Biochemist: The target is a P27 family phage terminase small subunit from an unclassified Pseudarthrobacter, and its site spans helices and adjoining loops.

The target sequence is: MTKVRAPSGLNARGKAFWALITEGFELDSAELEVLKEACRTLDEIDALKAAADEHGPMVKGSTGQLVVNPALLEVRQARAAFERMVKALALPSEDDEHQTAAERSISEDASKAAQARWGKRASGG

The starting 93-residue minibinder is: MSLSRRSRRNLRRFKPTGRSSREALELFAEIRLFFLEVRGDDDDSEEAKELRELKEVVKNDGNAEEIRRELEKLKGSSYFSILYAIYIGIISE

Predicted structure:
């Protein structure tokens, strides 16, 4: 049985991601701990985005001066943390587009093979 | 099929669960949609729309040609390579 229980305290987004990943993959204990943190981070991002939307990009600091809303900085940090956890789980991410020239060439060769197969079939059809 | 090491690992991890290549395609499309939603404030992007179309075709038992058509729209996606590798599994089964 590969189904595992979600950690307590997750909100809608974290629960959805937990279910998505654990339904699709078999994870070991270390991977499940990373997933747990990733799910918590998703919920934090949602809460921080809501706070940022409510107050706007600038708020008054402790001395009355205008400063960047701290929630915007926290959202950026939480997104970066989530990206690191995605990489730790070995899930595909935006950084796959920055692959090496060799990896890029190999990917292009696979695409050419698919196009030749699909192109021949489409032309023939 | 040339895939990154990460993509190959994810495909191997999924296969031990015993699910079909169609279910893998739907899963990875859904994972990408999830990431797009997390990173952007607007999930009406062209990629998100195309991924939702792909998922619908798979969910509605679309044939290989219908799936291929939707995949062609995703060539710019960072997930294209893994989605394509899964599609090759579908037509090979």
């Amino acid at each position: 049985m590969t189904k595992v229980r979600a950690p307590s305290g997750l909100n809608a987004r974290g629960k959805a991601f937990w279910a998505l990943i654990t339904e699709g993959f078999e994870l070991d204990s270390a991977e499940l701990e990373v997933l747990k943190e990733a799910c918590r981070t998703l919920d934090e991002i949602d809460a921080l985005k809501a706070a940022a939307d409510e107050h706007g990009p600038m708020v008054k600091g402790s001395t009355g001066q205008l400063v960047v809303n701290p929630a915007l900085l926290e959202v950026r940090q939480a997104r970066a943390a989530f990206e690191r956890m995605v990489k730790a789980l070995a899930l595909p991410s935006e950084d796959d587009e920055h692959q090496t020239a060799a990896e890029r060439s190999i990917s292009e060769d696979a695409s050419k093979a698919a196009q030749a197969r699909w192109g021949k079939r489409a032309s023939g059809g | 099929m040339s895939l990154s090491r990460r993509s190959r690992r994810n495909l191997r991890r999924f296969k031990p669960t015993g699910r079909s290549s169609r279910e893998a395609l739907e899963l990875f499309a859904e994972i990408r949609l999830f990431f797009l939603e997390v990173r952007g404030d607007d999930d009406d992007s062209e990629e998100a729309k195309e991924l939702r179309e792909l998922k619908e075709v798979v969910k509605n038992d679309g044939n290989a040609e219908e799936i291929r058509r939707e995949l062609e729209k995703l060539k710019g996606s960072s997930y294209f390579s893994i989605l394509y590798a899964i599609y090759i599994g579908i037509i090979s089964e």

How do they meet?

Structural biologist: Every structure and binding outcome here is computed rather than measured. Binder helix 2 lies against a hydrophobic target surface including Phe17, Leu20, Phe25 and Phe82, while helix 1 reaches the target loop around Ala90.

Biochemist: Call the best design so far the baseline. How does R32K/G76L compare with it?

Structural biologist: Predicted binding is comparable, so the baseline stays. Lysine keeps the positive charge in helix 2 and the salt bridge to target Glu94. The binder's new loop leucine finds no lasting partner.

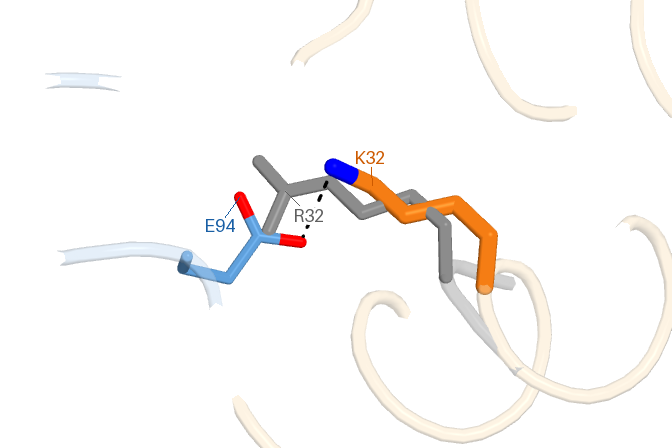
R32K beside target Glu94, with the old side chain gray, the new one orange and target residues blue. The close-ups each come from a single predicted structure, whose polar contacts are dashed; the description keeps to bonds found in a majority of the models.

Biochemist: Does R32K/V38M help or hurt?

Structural biologist: Neither, in the prediction, so neither edit is kept. In helix 2, Met38 still touches target Leu42 and Phe82 but loses the backbone hydrogen bond to target Arg79. Binder Lys32 only grazes the target. New contacts elsewhere may compensate.

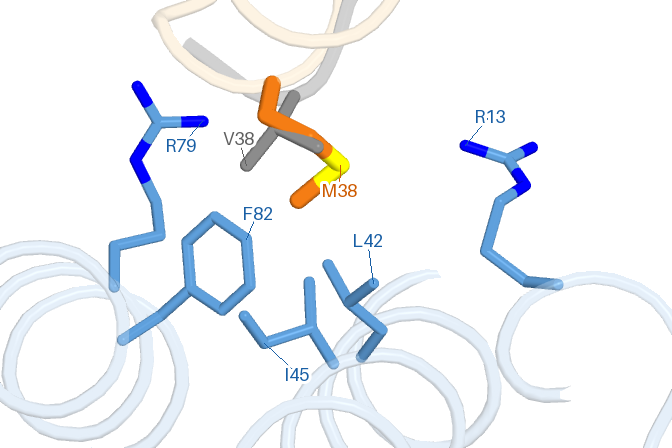
V38M near target Leu42, Arg79 and Phe82.

Biochemist: Is binding gained or reduced with R6K/F35L?

Structural biologist: A gain is predicted, making this the baseline. Position 6 in helix 1 gives up its contacts, including a salt bridge to target Asp96. Leu35 in helix 2 keeps target Phe17, Phe82 and Val86. Leucine may fit that hydrophobic patch more easily, but either edit could be responsible.

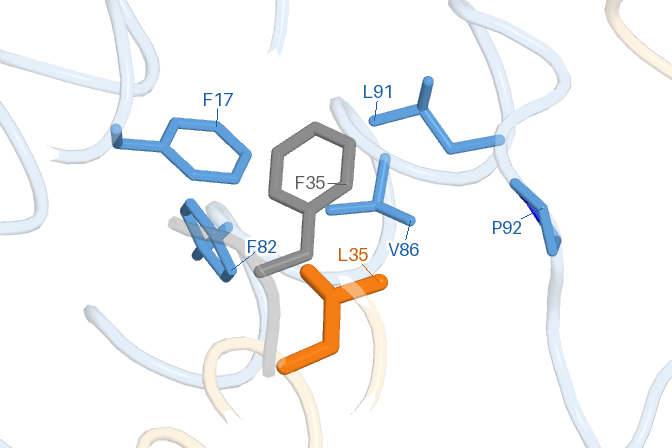
F35L among target Phe17, Phe82 and Val86.

Biochemist: Is S2H/N10Q worse than the baseline?

Structural biologist: No, it is predicted to bind better, and both edits carry forward. Binder position 2 still has no stable contact, and the longer Gln10 in helix 1 merely brushes target Phe25, Leu91 and Pro92 in addition to Ala90. The binder repositions, with its Lys6 reaching target Glu94, but no contact clearly explains the gain.

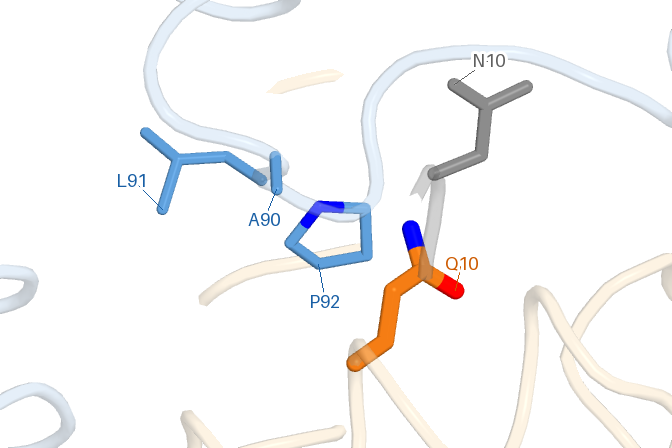
N10Q near target Ala90, Leu91 and Pro92, with the old binder overlaid on the new pose.

Biochemist: Does R19N/L27M reduce affinity?

Structural biologist: Yes, predicted affinity falls sharply. Neutral Asn19 in the binder's loop loses arginine's salt bridge to target Glu23, while Met27 in helix 2 adds target Leu20 and Gly24. The lost charge pair may outweigh that packing, though the trial cannot separate them.

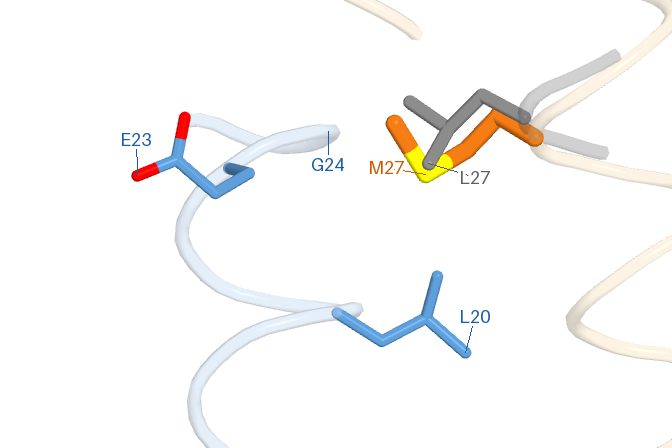
L27M overlaid near target Leu20, Glu23 and Gly24.

Biochemist: What is expected of R39M/K75R?

Structural biologist: Binding is expected to suffer. Arg39 in helix 2 pairs with target Asp95 and hydrogen-bonds to the backbone of target Ser93. Methionine trades these for packing against target Phe82 and Glu83. Binder loop position 75 has no stable contact either way, so I suspect the lost polar bonds.

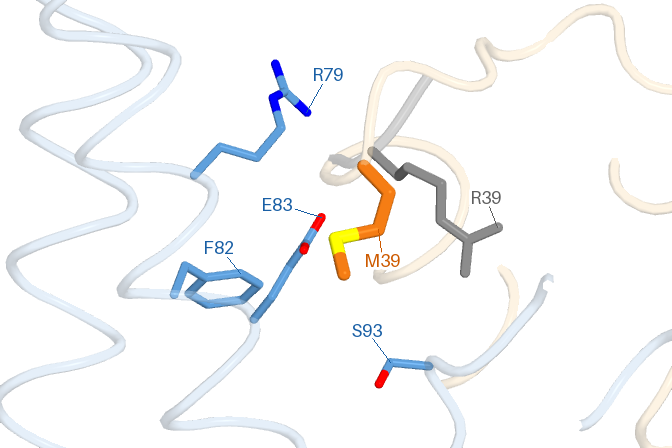
R39M overlaid near target Phe82, Glu83 and Ser93.

Biochemist: Does K15H/L35I hurt or help?

Structural biologist: It hurts modelled binding. Binder loop position 15 loses its backbone hydrogen bond to target Gly24. Binder Ile35 retains target Val86 but loses leucine's other partners, including Phe17 and Phe82. Branching nearer the backbone may suit this patch poorly, although His15 could share the blame.

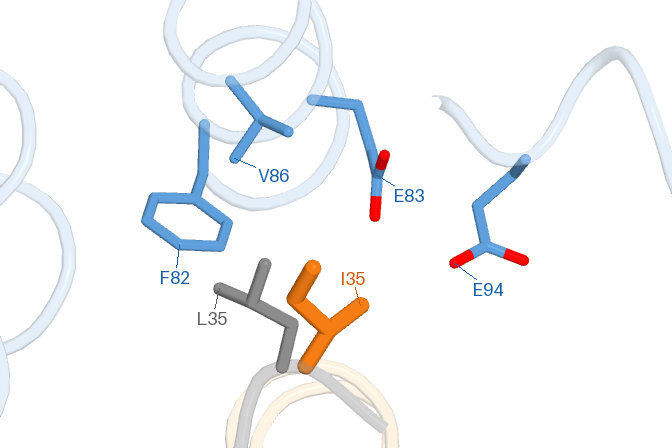
L35I overlaid near target Phe82 and Val86.

Biochemist: Does F14M/S78T bring a gain or a reduction?

Structural biologist: A predicted reduction. Met14 in helix 1 keeps target Phe25 but exchanges Gly24 for Leu89. Binder loop residue 78, now bulkier by a methyl group, moves from target Asp95 and Asp96 to Pro92 and Glu94. Either change could matter.

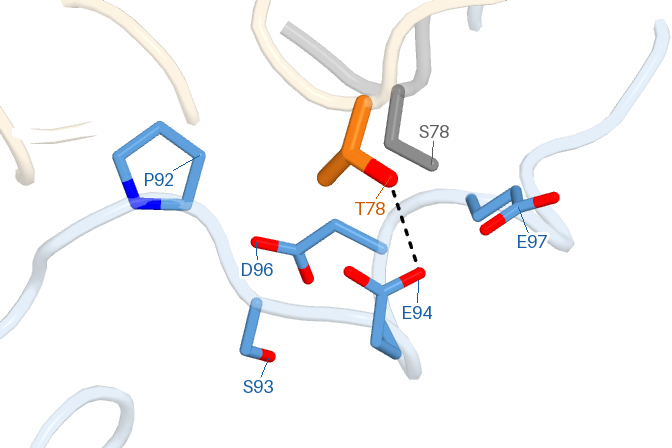
S78T overlaid near target Pro92, Glu94 and Asp96.

Biochemist: Is F14M alone worse than the baseline?

Structural biologist: Yes, computed binding is worse even without S78T. Methionine still meets target Phe25 but lets go of Gly24. A flat, rigid ring probably covers this target loop better than a flexible chain.

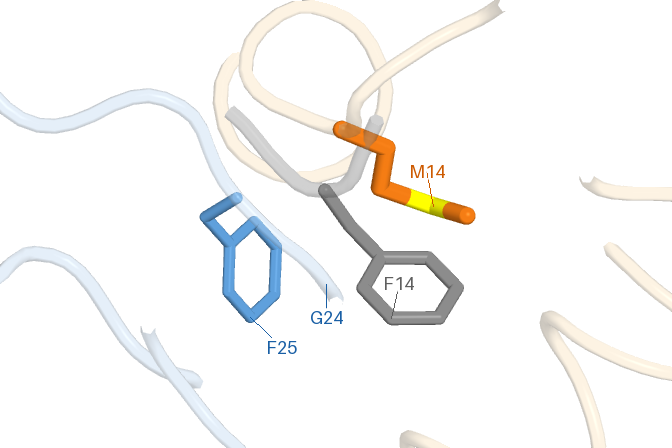
F14M overlaid beside target Gly24 and Phe25.

Biochemist: Does R39A/D41V lower affinity?

Structural biologist: Yes, the predicted drop is large. Alanine cannot make arginine's bonds to target Ser93 and Asp95, while binder loop position 41 has no regular partner before or after. That again suggests binder Arg39 matters, though valine might also disturb the loop.

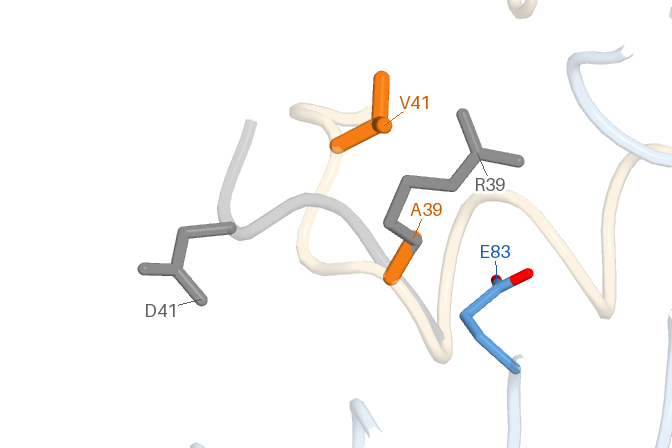
R39A/D41V overlaid near target Glu83.

Biochemist: How is L27A/R39H expected to fare?

Structural biologist: Predicted binding is greatly impaired. Binder Ala27 loses leucine's packing against target Glu23. Binder His39 hydrogen-bonds to target Glu83 instead of holding Ser93 and Asp95. Shorter and mostly neutral, histidine seems a poor substitute for arginine, but both edits may contribute.

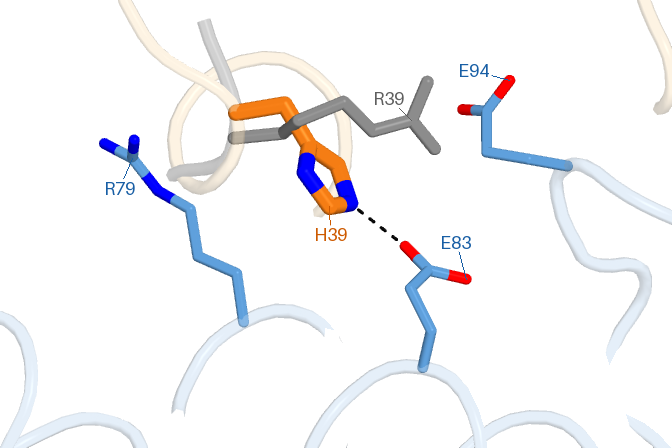
R39H overlaid near target Arg79, Glu83 and Glu94.

Biochemist: Does F28L help or hurt?

Structural biologist: It is predicted to hurt. Phe28 in helix 2 rests against target Pro92, whereas leucine finds no lasting contact. Aromatic rings stack well on proline, which may explain the preference.

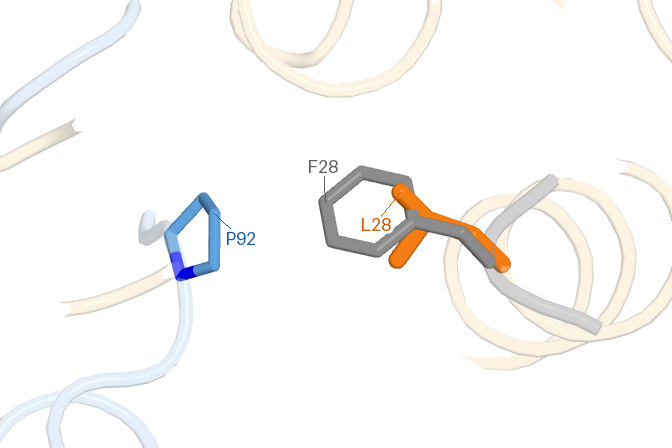
F28L beside target Pro92.

Biochemist: Is binding gained or reduced with R13S/Y79A?

Structural biologist: Greatly reduced, by prediction. Binder Arg13 in helix 1 lies against target Phe25, pairs with Glu31 and hydrogen-bonds to the Leu89 backbone, while serine hardly reaches the target. Binder loop residue 79 also loses its hold on target Pro92 and Glu94. Both truncations plausibly cost something.

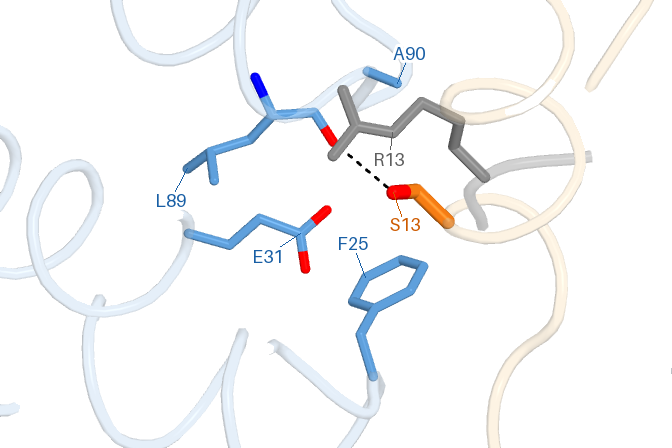
R13S overlaid near target Phe25, Glu31 and Leu89.

Biochemist: Is F34L worse than the baseline?

Structural biologist: Yes, modelled binding is far worse. In helix 2, leucine keeps target Phe17 and Leu42 but swaps Leu20 for Phe82. The broader ring may fill this hydrophobic space better, though that swap hardly explains so large a loss.

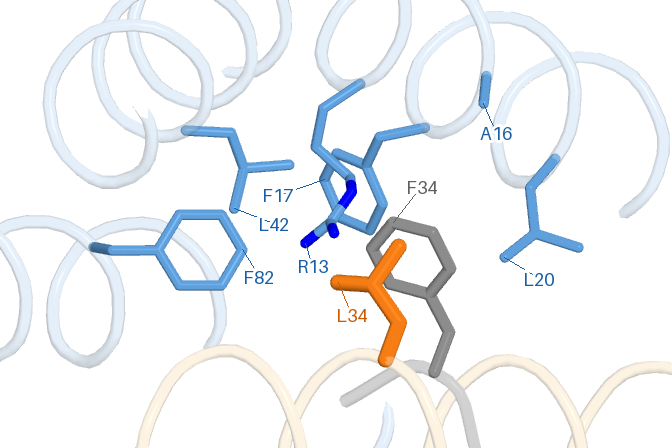
F34L among target Phe17, Leu20, Leu42 and Phe82.

Biochemist: Does R13E reduce affinity?

Structural biologist: Yes, computed affinity decreases. Glutamate loses all of arginine's contacts. It cannot donate a hydrogen bond to target Leu89, and target Glu31 probably repels it.

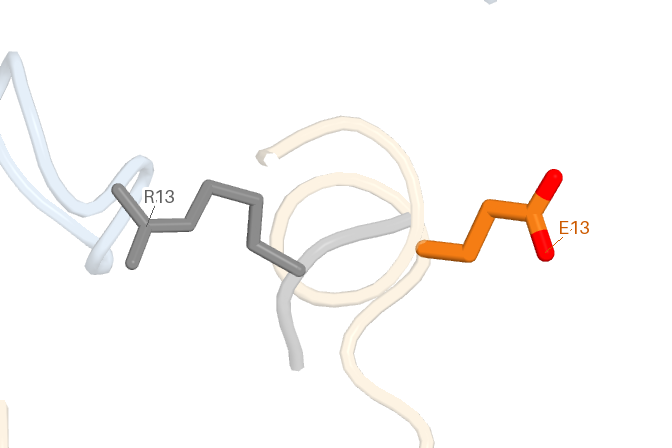
R13E overlaid, with no target residue close enough to draw.

Biochemist: What is the expected outcome of I31V?

Structural biologist: Binding is expected to improve, and this becomes the baseline. In helix 2, valine keeps target Leu20, Ile21 and Phe25 while releasing Pro92. The smaller side chain may let helix 1 settle differently, since binder Arg9, Gln10 and Phe14 gain contacts with target Ala88, Ala90 and Leu91, respectively.

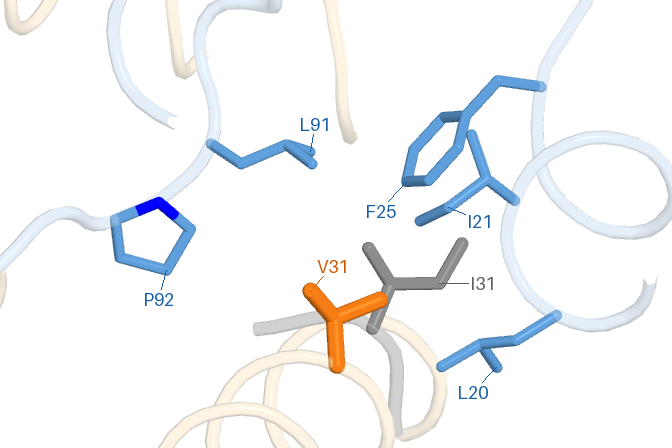
I31V among target Leu20, Ile21, Phe25 and Pro92.

Biochemist: Does V38M alone help or hurt?

Structural biologist: It hurts predicted binding. Methionine adds target Ile45 but again loses the backbone hydrogen bond to target Arg79. Its earlier tie comes with R32K on another baseline, so the cost seems to depend on context.

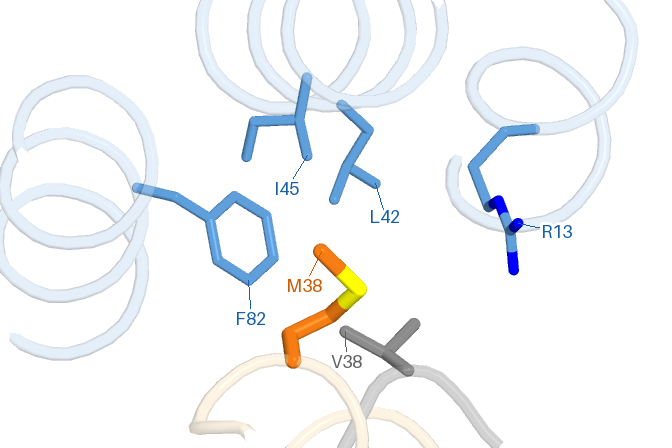
V38M near target Leu42, Ile45 and Phe82.

Biochemist: On this baseline, is binding gained or reduced with F14M?

Structural biologist: Sharply reduced, in the prediction. Binder Phe14 now touches target Phe25, Leu91 and Pro92. Methionine keeps only Phe25 of these and picks up target Trp118. The ring's wider role may explain why replacing it costs more here.

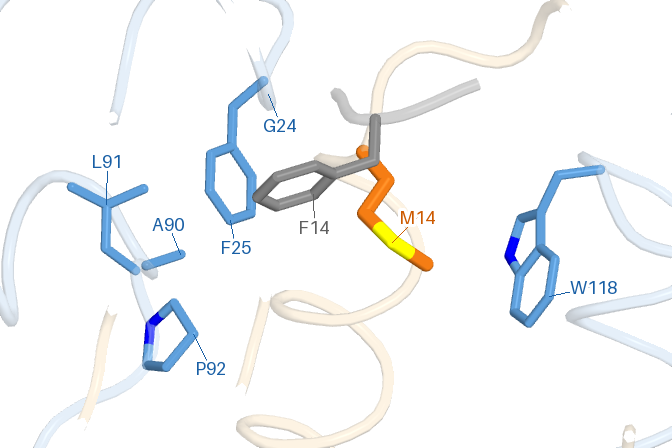
F14M overlaid near target Phe25, Leu91, Pro92 and Trp118.

Biochemist: Which design is best overall?

Structural biologist: The one carrying S2H/R6K/N10Q/I31V/F35L, which is predicted to bind far better than the start, with a confidently modelled interface.

Its sequence is: MHLSRKSRRQLRRFKPTGRSSREALELFAEVRLFLLEVRGDDDDSEEAKELRELKEVVKNDGNAEEIRRELEKLKGSSYFSILYAIYIGIISE

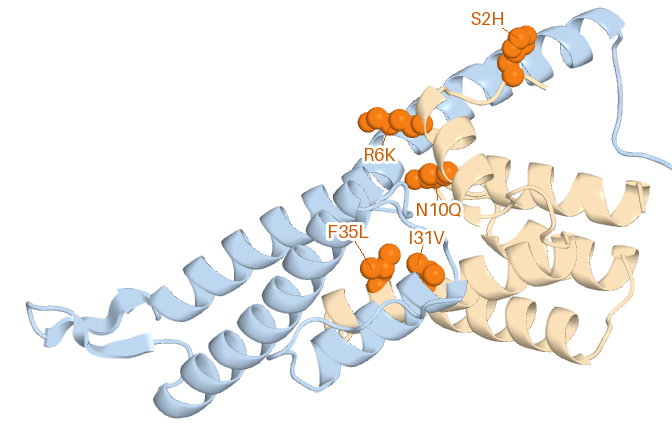
The final complex, with the target pale blue, the binder pale orange and changed side chains as orange spheres.

Biochemist: So what does this target want from a binder?

Structural biologist: The predictions favor a closely fitted hydrophobic core on helix 2: Val31, Phe34, Leu35 and Val38, covering target Phe17, Leu20, Phe25, Leu42 and Phe82. They also favor aromatic rings at binder positions 14 and 28, beside target Pro92. Around that core they prefer long, positive side chains, with binder Arg13 reaching target Glu31 and binder Arg39 the acidic stretch around target Glu94. The evidence for positions 35 and 39 comes only from paired edits.

They disfavor replacing the binder's rings at 14, 28 or 34 with the aliphatic chains tried, removing the positive charge at 13 or 39, and, in the best design, lengthening Val38. Bulk has to be judged position by position: the predictions favor the smaller valine at 31, but the full phenylalanine ring at 34.